A tryptophan, the very last residue of the chain, marked the site on this target, small ribosomal subunit protein uS8 from Mycoplasmoidaceae. The binder was a 120-residue nanobody, numbered sequentially along its chain rather than by an antibody scheme. All structures and outcomes here were computed from predicted interfaces, not measured.

Target: MYMDPISDLLLRIKTGTKTKRNSVVVKTSKLVTNILEILKNEGYIEGFKTESIGKNKNQTVVNLKYRNNVSSITGLKQISKPGLRIYSEAQKLPKVLNGLGIAIISTSMGLMTDKNAKKNNVGGEVIAYVW

Starting nanobody: QVQLQESGGGLVQPGGSLRLSCAASGSISKFIAFGWYRQDPGKGRELVALIFPNGGKHYAGSVKGRFTISRDNAKNTVYLEMSSLKPEDTAVYYCNAANLDSLTADEGFWGQGTQVTVSS

Co-folded model of the target and the binder:
Amino acid sequence: MYMDPISDLLLRIKTGTKTKRNSVVVKTSKLVTNILEILKNEGYIEGFKTESIGKNKNQTVVNLKYRNNVSSITGLKQISKPGLRIYSEAQKLPKVLNGLGIAIISTSMGLMTDKNAKKNNVGGEVIAYVW
Amino acid sequence: QVQLQESGGGLVQPGGSLRLSCAASGSISKFIAFGWYRQDPGKGRELVALIFPNGGKHYAGSVKGRFTISRDNAKNTVYLEMSSLKPEDTAVYYCNAANLDSLTADEGFWGQGTQVTVSS
């Protein structure tokens, strides 16, 4: 059964943080990599590494981040889903927890945070909230 | 529906301390963030501190090291312990609760506010 790549990514991260794992394995894709780059740059994960596990097969290992045994990711919520896409204009982009969290926006300029999308005056598809 | 009631505000001299309380009533099993904002006259509300169910805490830079947020789960109450108070901490302090349906800055459950005045 094919699972939505965003839903799968977010579930694996959420489960890993709840069980306090050092890392989780996620499927490799351009979309996943772009999301992980945002999470790294915003300080939600330590980093990630994509590695070969065979001919034409890769996996991506996400290194989860904790401070004082508390995950840097408090929560994740998928907003746009297959069958129900959610869009926002640049001036109406959501501000998660007064800017403490982020919204991941898919724009014509690529995947970026709500803050960066507003700075570039672009709207887009609201992919997920992270906080 | 959640109702929030703040208490503990008042007049205090610079360097003094206050403890704010926010008692929550109603269904709070879905809180994902609980905390304090403050508002100067003529300005928007500023985030002061948040506490999360996993024990994580966040403080605004202007209050870090001076304010402490904590939660008593048995009483459904969140506290803001304020020390080393400065005149610029003068504001109306509001308690806020966010759930899955109210993650945006303009949505959430708010208390009525409690005045904190720091005057020399």
């Amino acid at each position: 059964m094919y699972m939505d790549p965003i839903s799968d990514l977010l579930l694996r991260i959420k489960t890993g943080t709840k069980t306090k794992r050092n890392s989780v394995v996620v499927k490799t894709s351009k979309l996943v990599t772009n999301i992980l780059e945002i999470l790294k740059n915003e300080g939600y994960i330590e980093g990630f590494k994509t590695e070969s596990i065979g001919k034409n097969k890769n996996q991506t290992v996400v290194n989860l981040k904790y401070r004082n045994n508390v995950s840097s990711i408090t929560g994740l919520k998928q907003i746009s889903k297959p069958g129900l896409r959610i869009y926002s204009e640049a001036q109406k982009l959501p501000k998660v927890l007064n800017g403490l969290g982020i919204a991941i926006i898919s724009t014509s300029m690529g995947l970026m945070t709500d803050k960066n999308a507003k700075k570039n005056n672009v709207g887009g598809e609201v992919i997920a909230y992270v906080w | 529906q959640v109702q929030l009631q703040e208490s503990g505000g008042g007049l205090v001299q610079p360097g003094g301390s206050l403890r704010l309380s926010c008692a929550a009533s109603g269904s709070i099993s879905k809180f994902i963030a609980f905390g304090w904002y403050r508002q100067d006259p003529g300005k928007g509300r500023e985030l002061v501190a948040l506490i999360f169910p996993n024990g994580g805490k966040h403080y605004a830079g202007s209050v870090k090291g001076r304010f402490t947020i904590s939660r008593d789960n048995a009483k459904n109450t969140v506290y803001l312990e304020m020390s080393s108070l400065k005149p610029e901490d003068t504001a109306v302090y509001y308690c806020n609760a966010a759930n899955l349906d109210s993650l945006t800055a303009d949505e959430g459950f708010w208390g009525q506010g409690t005045q904190v005045t720091v005057s020399s």

At the start, the binder's I32 (CDR1), F52 (CDR2), L100 and L103 (both CDR3) gathered around that tryptophan, W131. Both chains had an L100, so I specify which is meant. Mutations always refer to the binder.

## Trial 1: F34M/H58Y/G108D

H58 in CDR2 rested against the target's L100, while F34 (CDR1) and G108 (CDR3) had no steady contact. The set weakened predicted affinity. No reliable pose emerged, so the contacts could not explain the loss.

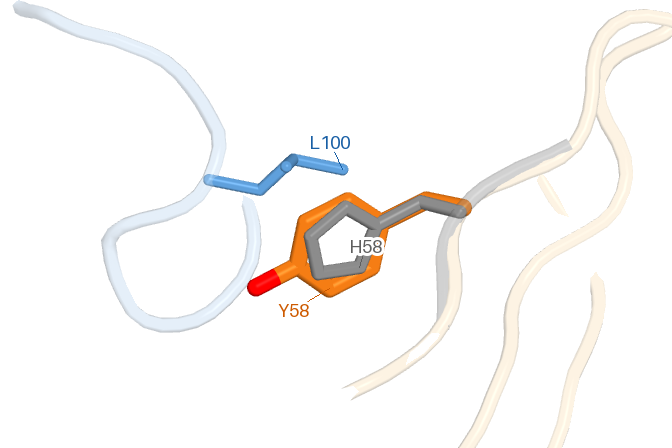
H58Y overlaid on the earlier pose near the target's L100, with the old side chain gray, the new one orange and the target blue. Each close-up shows one of several predicted models, with close polar atoms joined by dashes; the text follows the consensus of the predictions, so the two can differ.

## Trial 2: L50P/N54L/L103S

In CDR2, L50 touched the target's L100 and N54 grazed V70, S71, I73 and T74. In CDR3, L103 lay against the target's L97, Y129 and W131. Grafting these mutations on loosened the modelled grip and left the pose uncertain. Proline may have distorted the backbone, or serine may have left a hydrophobic patch uncovered.

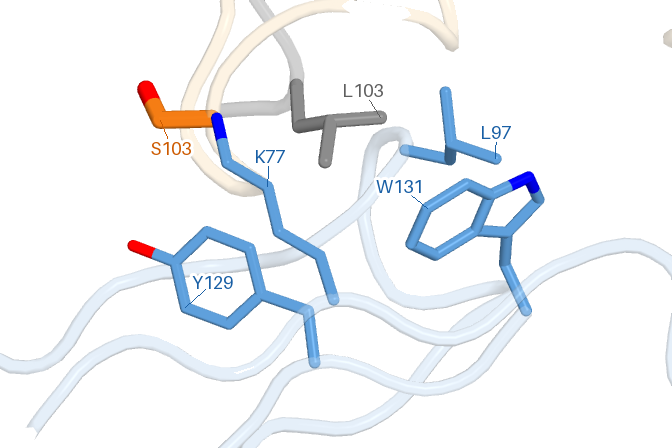
L103S overlaid on the earlier pose, with the target's K77, L97, Y129 and W131.

## Trial 3: F52T/H58F/L103Y

F52 sat among the target's T74, L97 and W131, with H58 and L103 placed as before. Carrying these mutations, the binder was expected to attach less firmly. It had no convincing pose, and with all three contact residues changed together, none could be singled out.

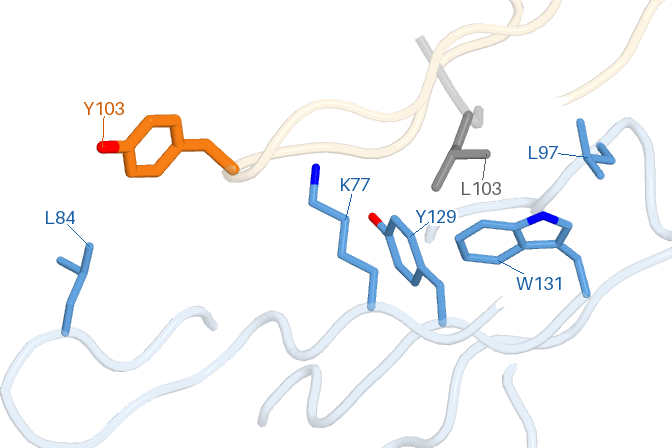
L103Y overlaid on the earlier pose, with the target's K77, L84, L97, Y129 and W131.

## Trial 4: L50I/F52L/T104V

Besides the CDR2 contact residues L50 and F52, this changed T104 in CDR3, which brushed the target's P94 and Y129. In predicted binding, the variant was inferior to the starting design. Its placement was unclear, suggesting that hydrophobic character alone was not enough here.

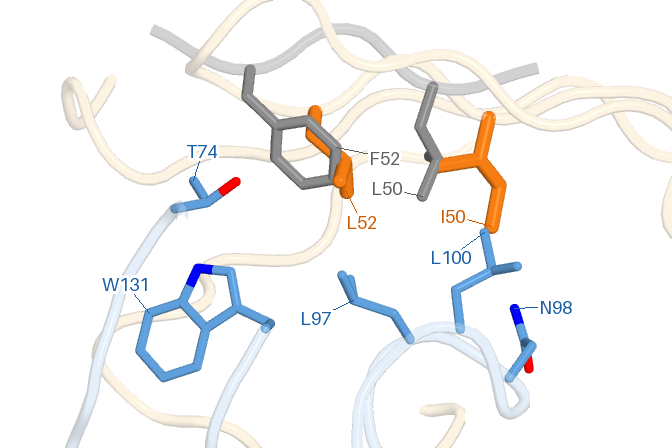
F52L and L50I, with the target's T74, L97, N98, L100 and W131.

## Trial 5: F52S/N54Y/L103M

F52 and L103 both leaned on the target's L97 and W131, with N54 at the edge of the site. Per the model, the set probably impaired recognition. No pose could be trusted, though serine plausibly left a gap where the ring had been.

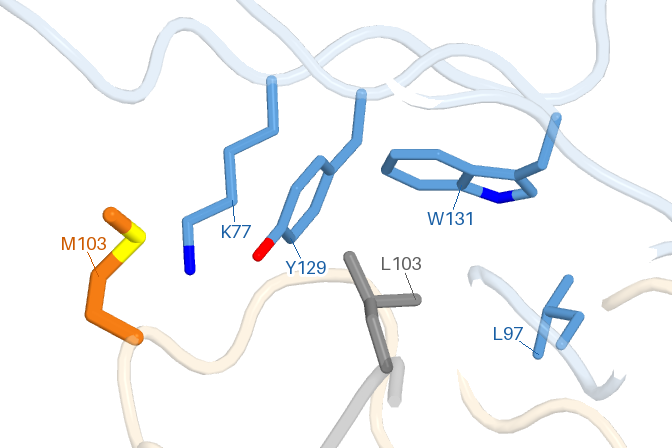
L103M overlaid on the earlier pose, with the target's K77, L97, Y129 and W131.

## Trial 6: F52L/L100F/L103I

All three old residues touched the target's W131, and the binder's L100 also met K77 through packing and a backbone hydrogen bond. Afterward, predicted affinity was lower, with no dependable pose. Reshaping so much around one tryptophan may have spoiled the fit.

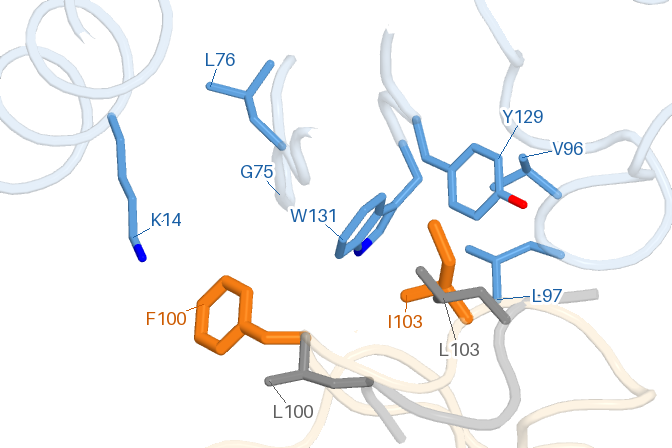
L103I and L100F, with the target's K14, G75, L76, V96, L97, Y129 and W131.

## Trial 7: F52L/L100F

This changed the same neighbors of the target's W131, except that L103 stayed. The pair weakened computed affinity and again left the pose unresolved, so L103I was not needed to produce a loss.

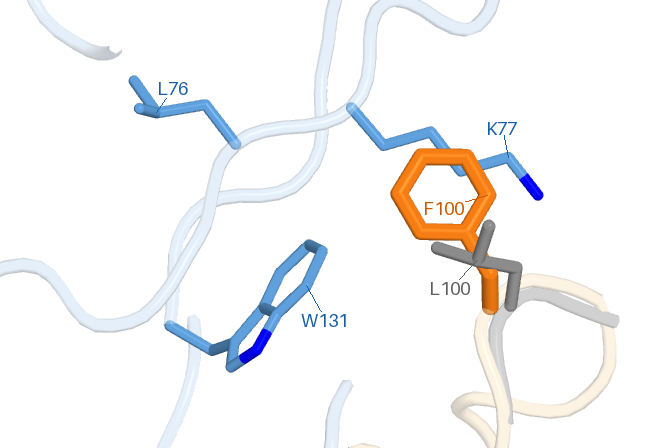
L100F, with the target's L76, K77 and W131.

## Trial 8: L50F/F52W/G56P

In CDR2, L50 and F52 covered the target's L100 and the L97/W131 patch, while G56 skimmed V70. The mutations loosened the predicted grip, and no clear pose formed. Larger rings may have crowded the surface, or proline may have strained the loop.

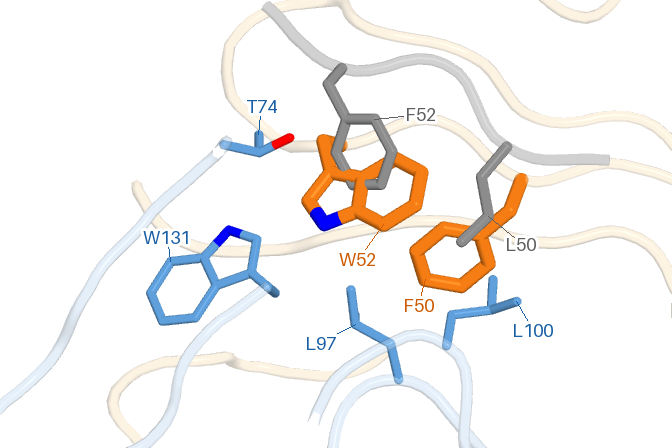
F52W and L50F, with the target's T74, L97, L100 and W131.

## Trial 9: A33G/F52L

A33 in CDR1 just reached the target's L97, which F52 also contacted. With both trimmed, the binder was expected to attach less firmly and lacked a credible pose. Every F52 replacement so far had fared badly, though always alongside other mutations.

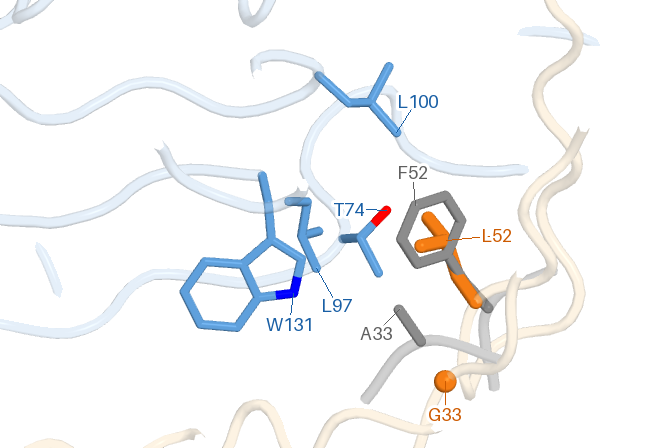
F52L and A33G overlaid on the earlier pose, with the target's T74, L97, L100 and W131.

## Trial 10: I32V/D106S

I32 lay against the target's W131, and D106 in CDR3 had no steady partner. In predicted binding, this pair was superior to the start, and it became the best design so far. V32 kept the tryptophan contact, and S106 lightly touched the target's K95. Those small differences did not explain the gain well, although a small neutral residue may have let CDR3 settle closer.

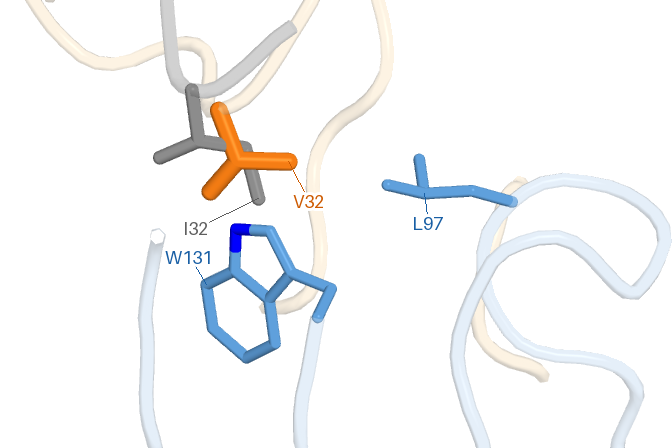
I32V, with the target's L97 and W131.

## Trial 11: S102D/A105G

In CDR3, S102 grazed the target's Y129, and A105 rested on P94 and Y129. Per the model, the pair probably enhanced recognition, and both were kept.

D102 formed a salt bridge with the target's K77 and packed against I79. D101, D102 and G105 all made backbone hydrogen bonds to Y129, and T104 paired backbone to backbone with K95. The acid likely anchored the loop while glycine let it lie closer, but their contributions were not separated.

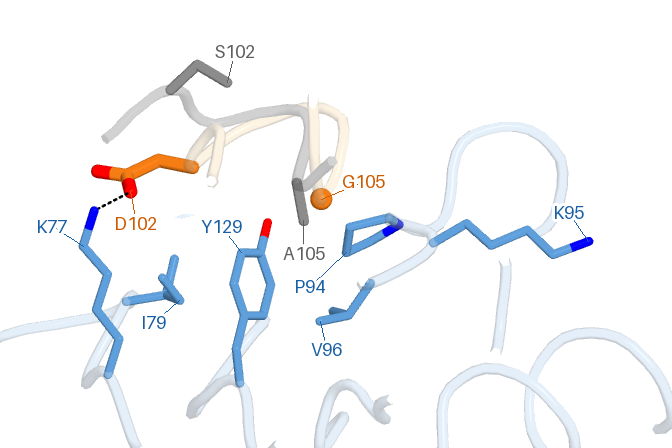
A105G and S102D, with the target's K77, I79, P94, K95, V96 and Y129.

## Trial 12: L100I/L103Y

By now the binder's L100 lay on the target's Y129 and W131, while L103 only skimmed I86, K92, P94 and Y129. After these mutations, predicted affinity was higher, and both carried forward.

I100 kept the same partners and Y103 settled against the target's I86, although F52 lost touch with W131. L103Y had also been in the unsuccessful trial 3, but with different companions and with position 103 starting beside W131. Here its ring may have suited the loop's new position.

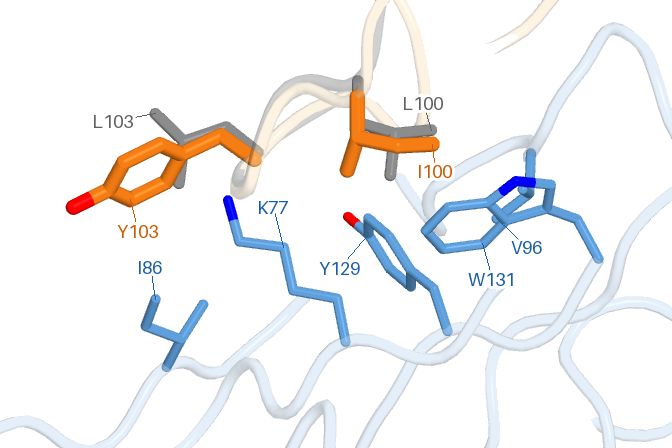
L100I and L103Y, with the target's K77, I86, V96, Y129 and W131.

## Trial 13: P53S/G56K/D102E

In CDR2, P53 had no steady contact and G56 grazed the target's V70, while D102 in CDR3 held the K77 salt bridge. The set improved predicted affinity and became the best design so far.

E102 kept the bridge, and S53 brushed the target's T74. K56 packed on S72 and hydrogen-bonded to its backbone, as N54 now did to the backbone of S71. V32 reached L97, and F52 regained W131. A better-seated CDR2 was a plausible cause.

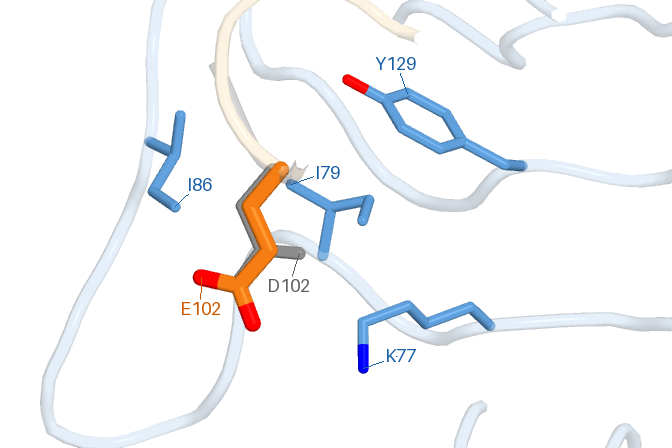
D102E, with the target's K77, I79, I86 and Y129.

## Trial 14: E102D/T104Y/E107K

E102 engaged the target's K77, I79 and Y129, T104 bonded to K95 through its backbone, and E107 had no steady contact. These CDR3 mutations left the modelled grip about the same and were not kept. D102 lost some packing but retained the salt bridge, Y104 made the same backbone bond, and K107 stayed unengaged, which probably explained the tie.

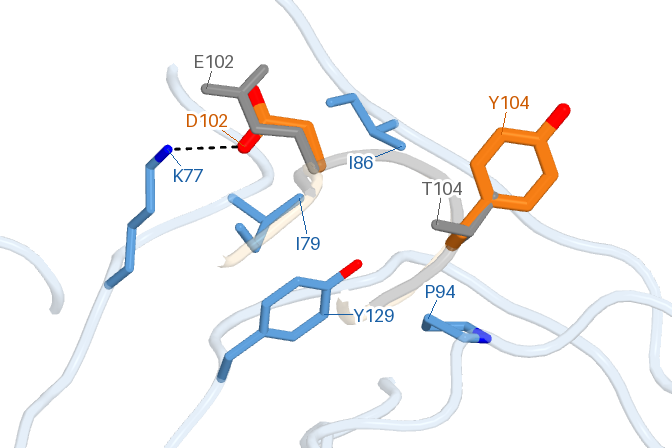
E102D and T104Y, with the target's K77, I79, I86, P94 and Y129.

## Trial 15: F52L/E102D/T104Y

The same mutations at 102 and 104 now came with one at F52, whose ring spanned the target's T74, L97, L100 and W131. This binder was expected to attach less firmly than the best design so far.

L52 reached only T74, while V32 lost L97 and K56 lost its packing on S72. Since E102D/T104Y had been tolerated in trial 14, albeit with E107K, losing the ring was the likeliest cause.

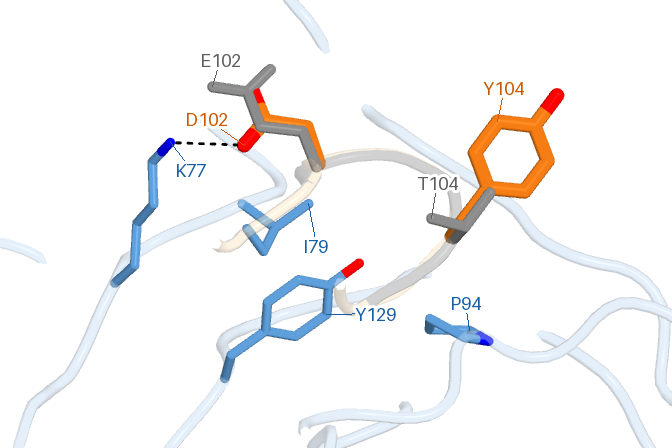
E102D and T104Y, with the target's K77, I79, P94 and Y129.

## Trial 16: F31I/N99E/E102D

F31 (CDR1) and N99 (CDR3) had no steady contacts, and E102 was paired with the target's K77. In predicted binding, the variant was superior to the best design so far and replaced it.

D102 kept the salt bridge and the I79 contact, and S106 gained a backbone hydrogen bond with the target's K95. Neither I31 nor E99 engaged the target, so any benefit from them was presumably indirect, perhaps through loop shape.

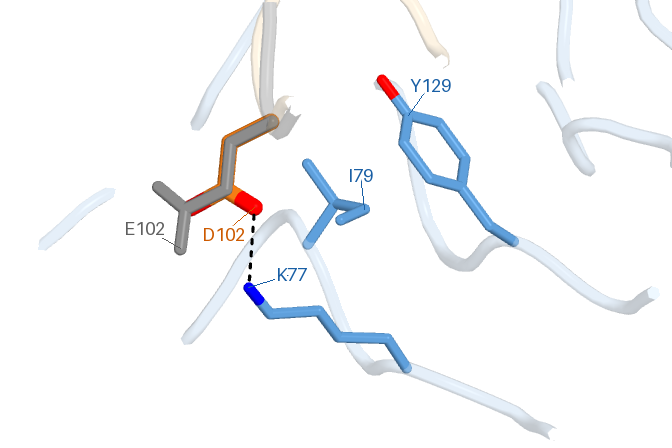
E102D, with the target's K77, I79 and Y129.

## Trial 17: N54Q/I100V/Y103E

N54 hydrogen-bonded to the target's T74 and the backbone of S71, I100 lay on Y129 and W131, and Y103 rested on I86. Per the model, this set severely impaired recognition, and it was dropped.

Q54 still touched T74 but lost both hydrogen bonds, perhaps because it was too long. E103 left I86, a hydrophobic partner poorly suited to an acid, while V100 kept its contacts. The binder's A33, L47 and K56 also lost packing, suggesting a wider disturbance.

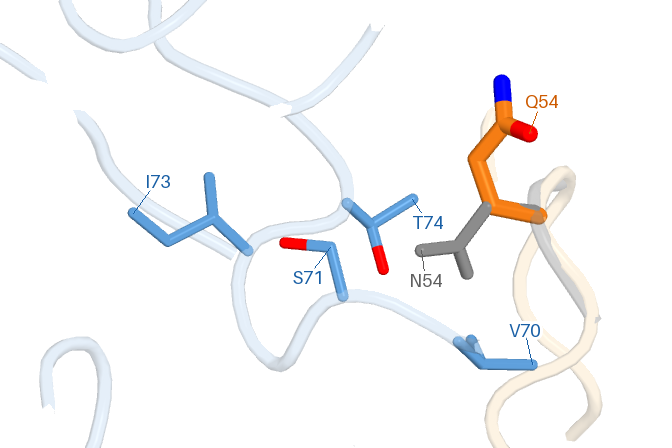
N54Q, with the target's V70, S71, I73 and T74.

## What this target wants

The overall best design came from trial 16, with far better predicted binding than the start and a confidently modelled interface. It carried F31I/I32V/P53S/G56K/N99E/L100I/S102D/L103Y/A105G/D106S.

Final nanobody: QVQLQESGGGLVQPGGSLRLSCAASGSISKIVAFGWYRQDPGKGRELVALIFSNGKKHYAGSVKGRFTISRDNAKNTVYLEMSSLKPEDTAVYYCNAAEIDDYTGSEGFWGQGTQVTVSS

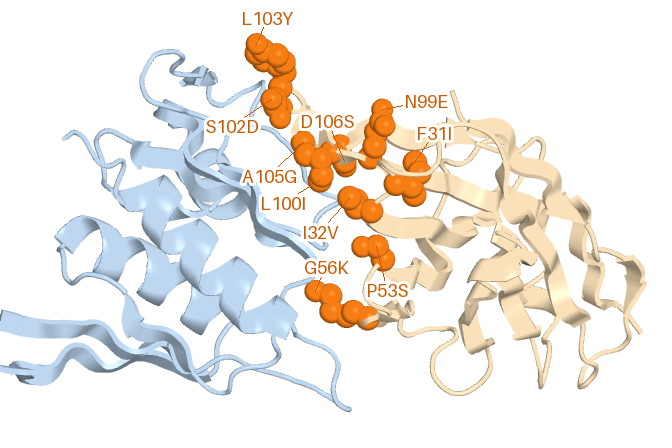
The final complex, with the target pale blue, the binder pale orange and side chains that differ from the start as orange spheres.

The predictions favored a hydrophobic center, with the binder's F52 and V32 against the target's L97 and W131, and I100 against Y129 and W131. The binder's L47, L50 and H58 covered the target's L100. Along the target's S71 to T74, they favored hydrogen-bonding side chains, namely N54 and K56.

In CDR3, the preferred design had an acid at 102 for the target's K77 (either D or E made the bridge) and tyrosine at 103 for I86. Small residues at 105 and 106 accompanied backbone bonds to the target's Y129 and K95, while 104 appeared more tolerant.

The predictions argued most consistently against replacing F52, whether with smaller residues or with tryptophan. Phenylalanine at binder position 100, glutamine at 54 and an acid at 103 also looked best avoided, though each was tried only alongside other mutations.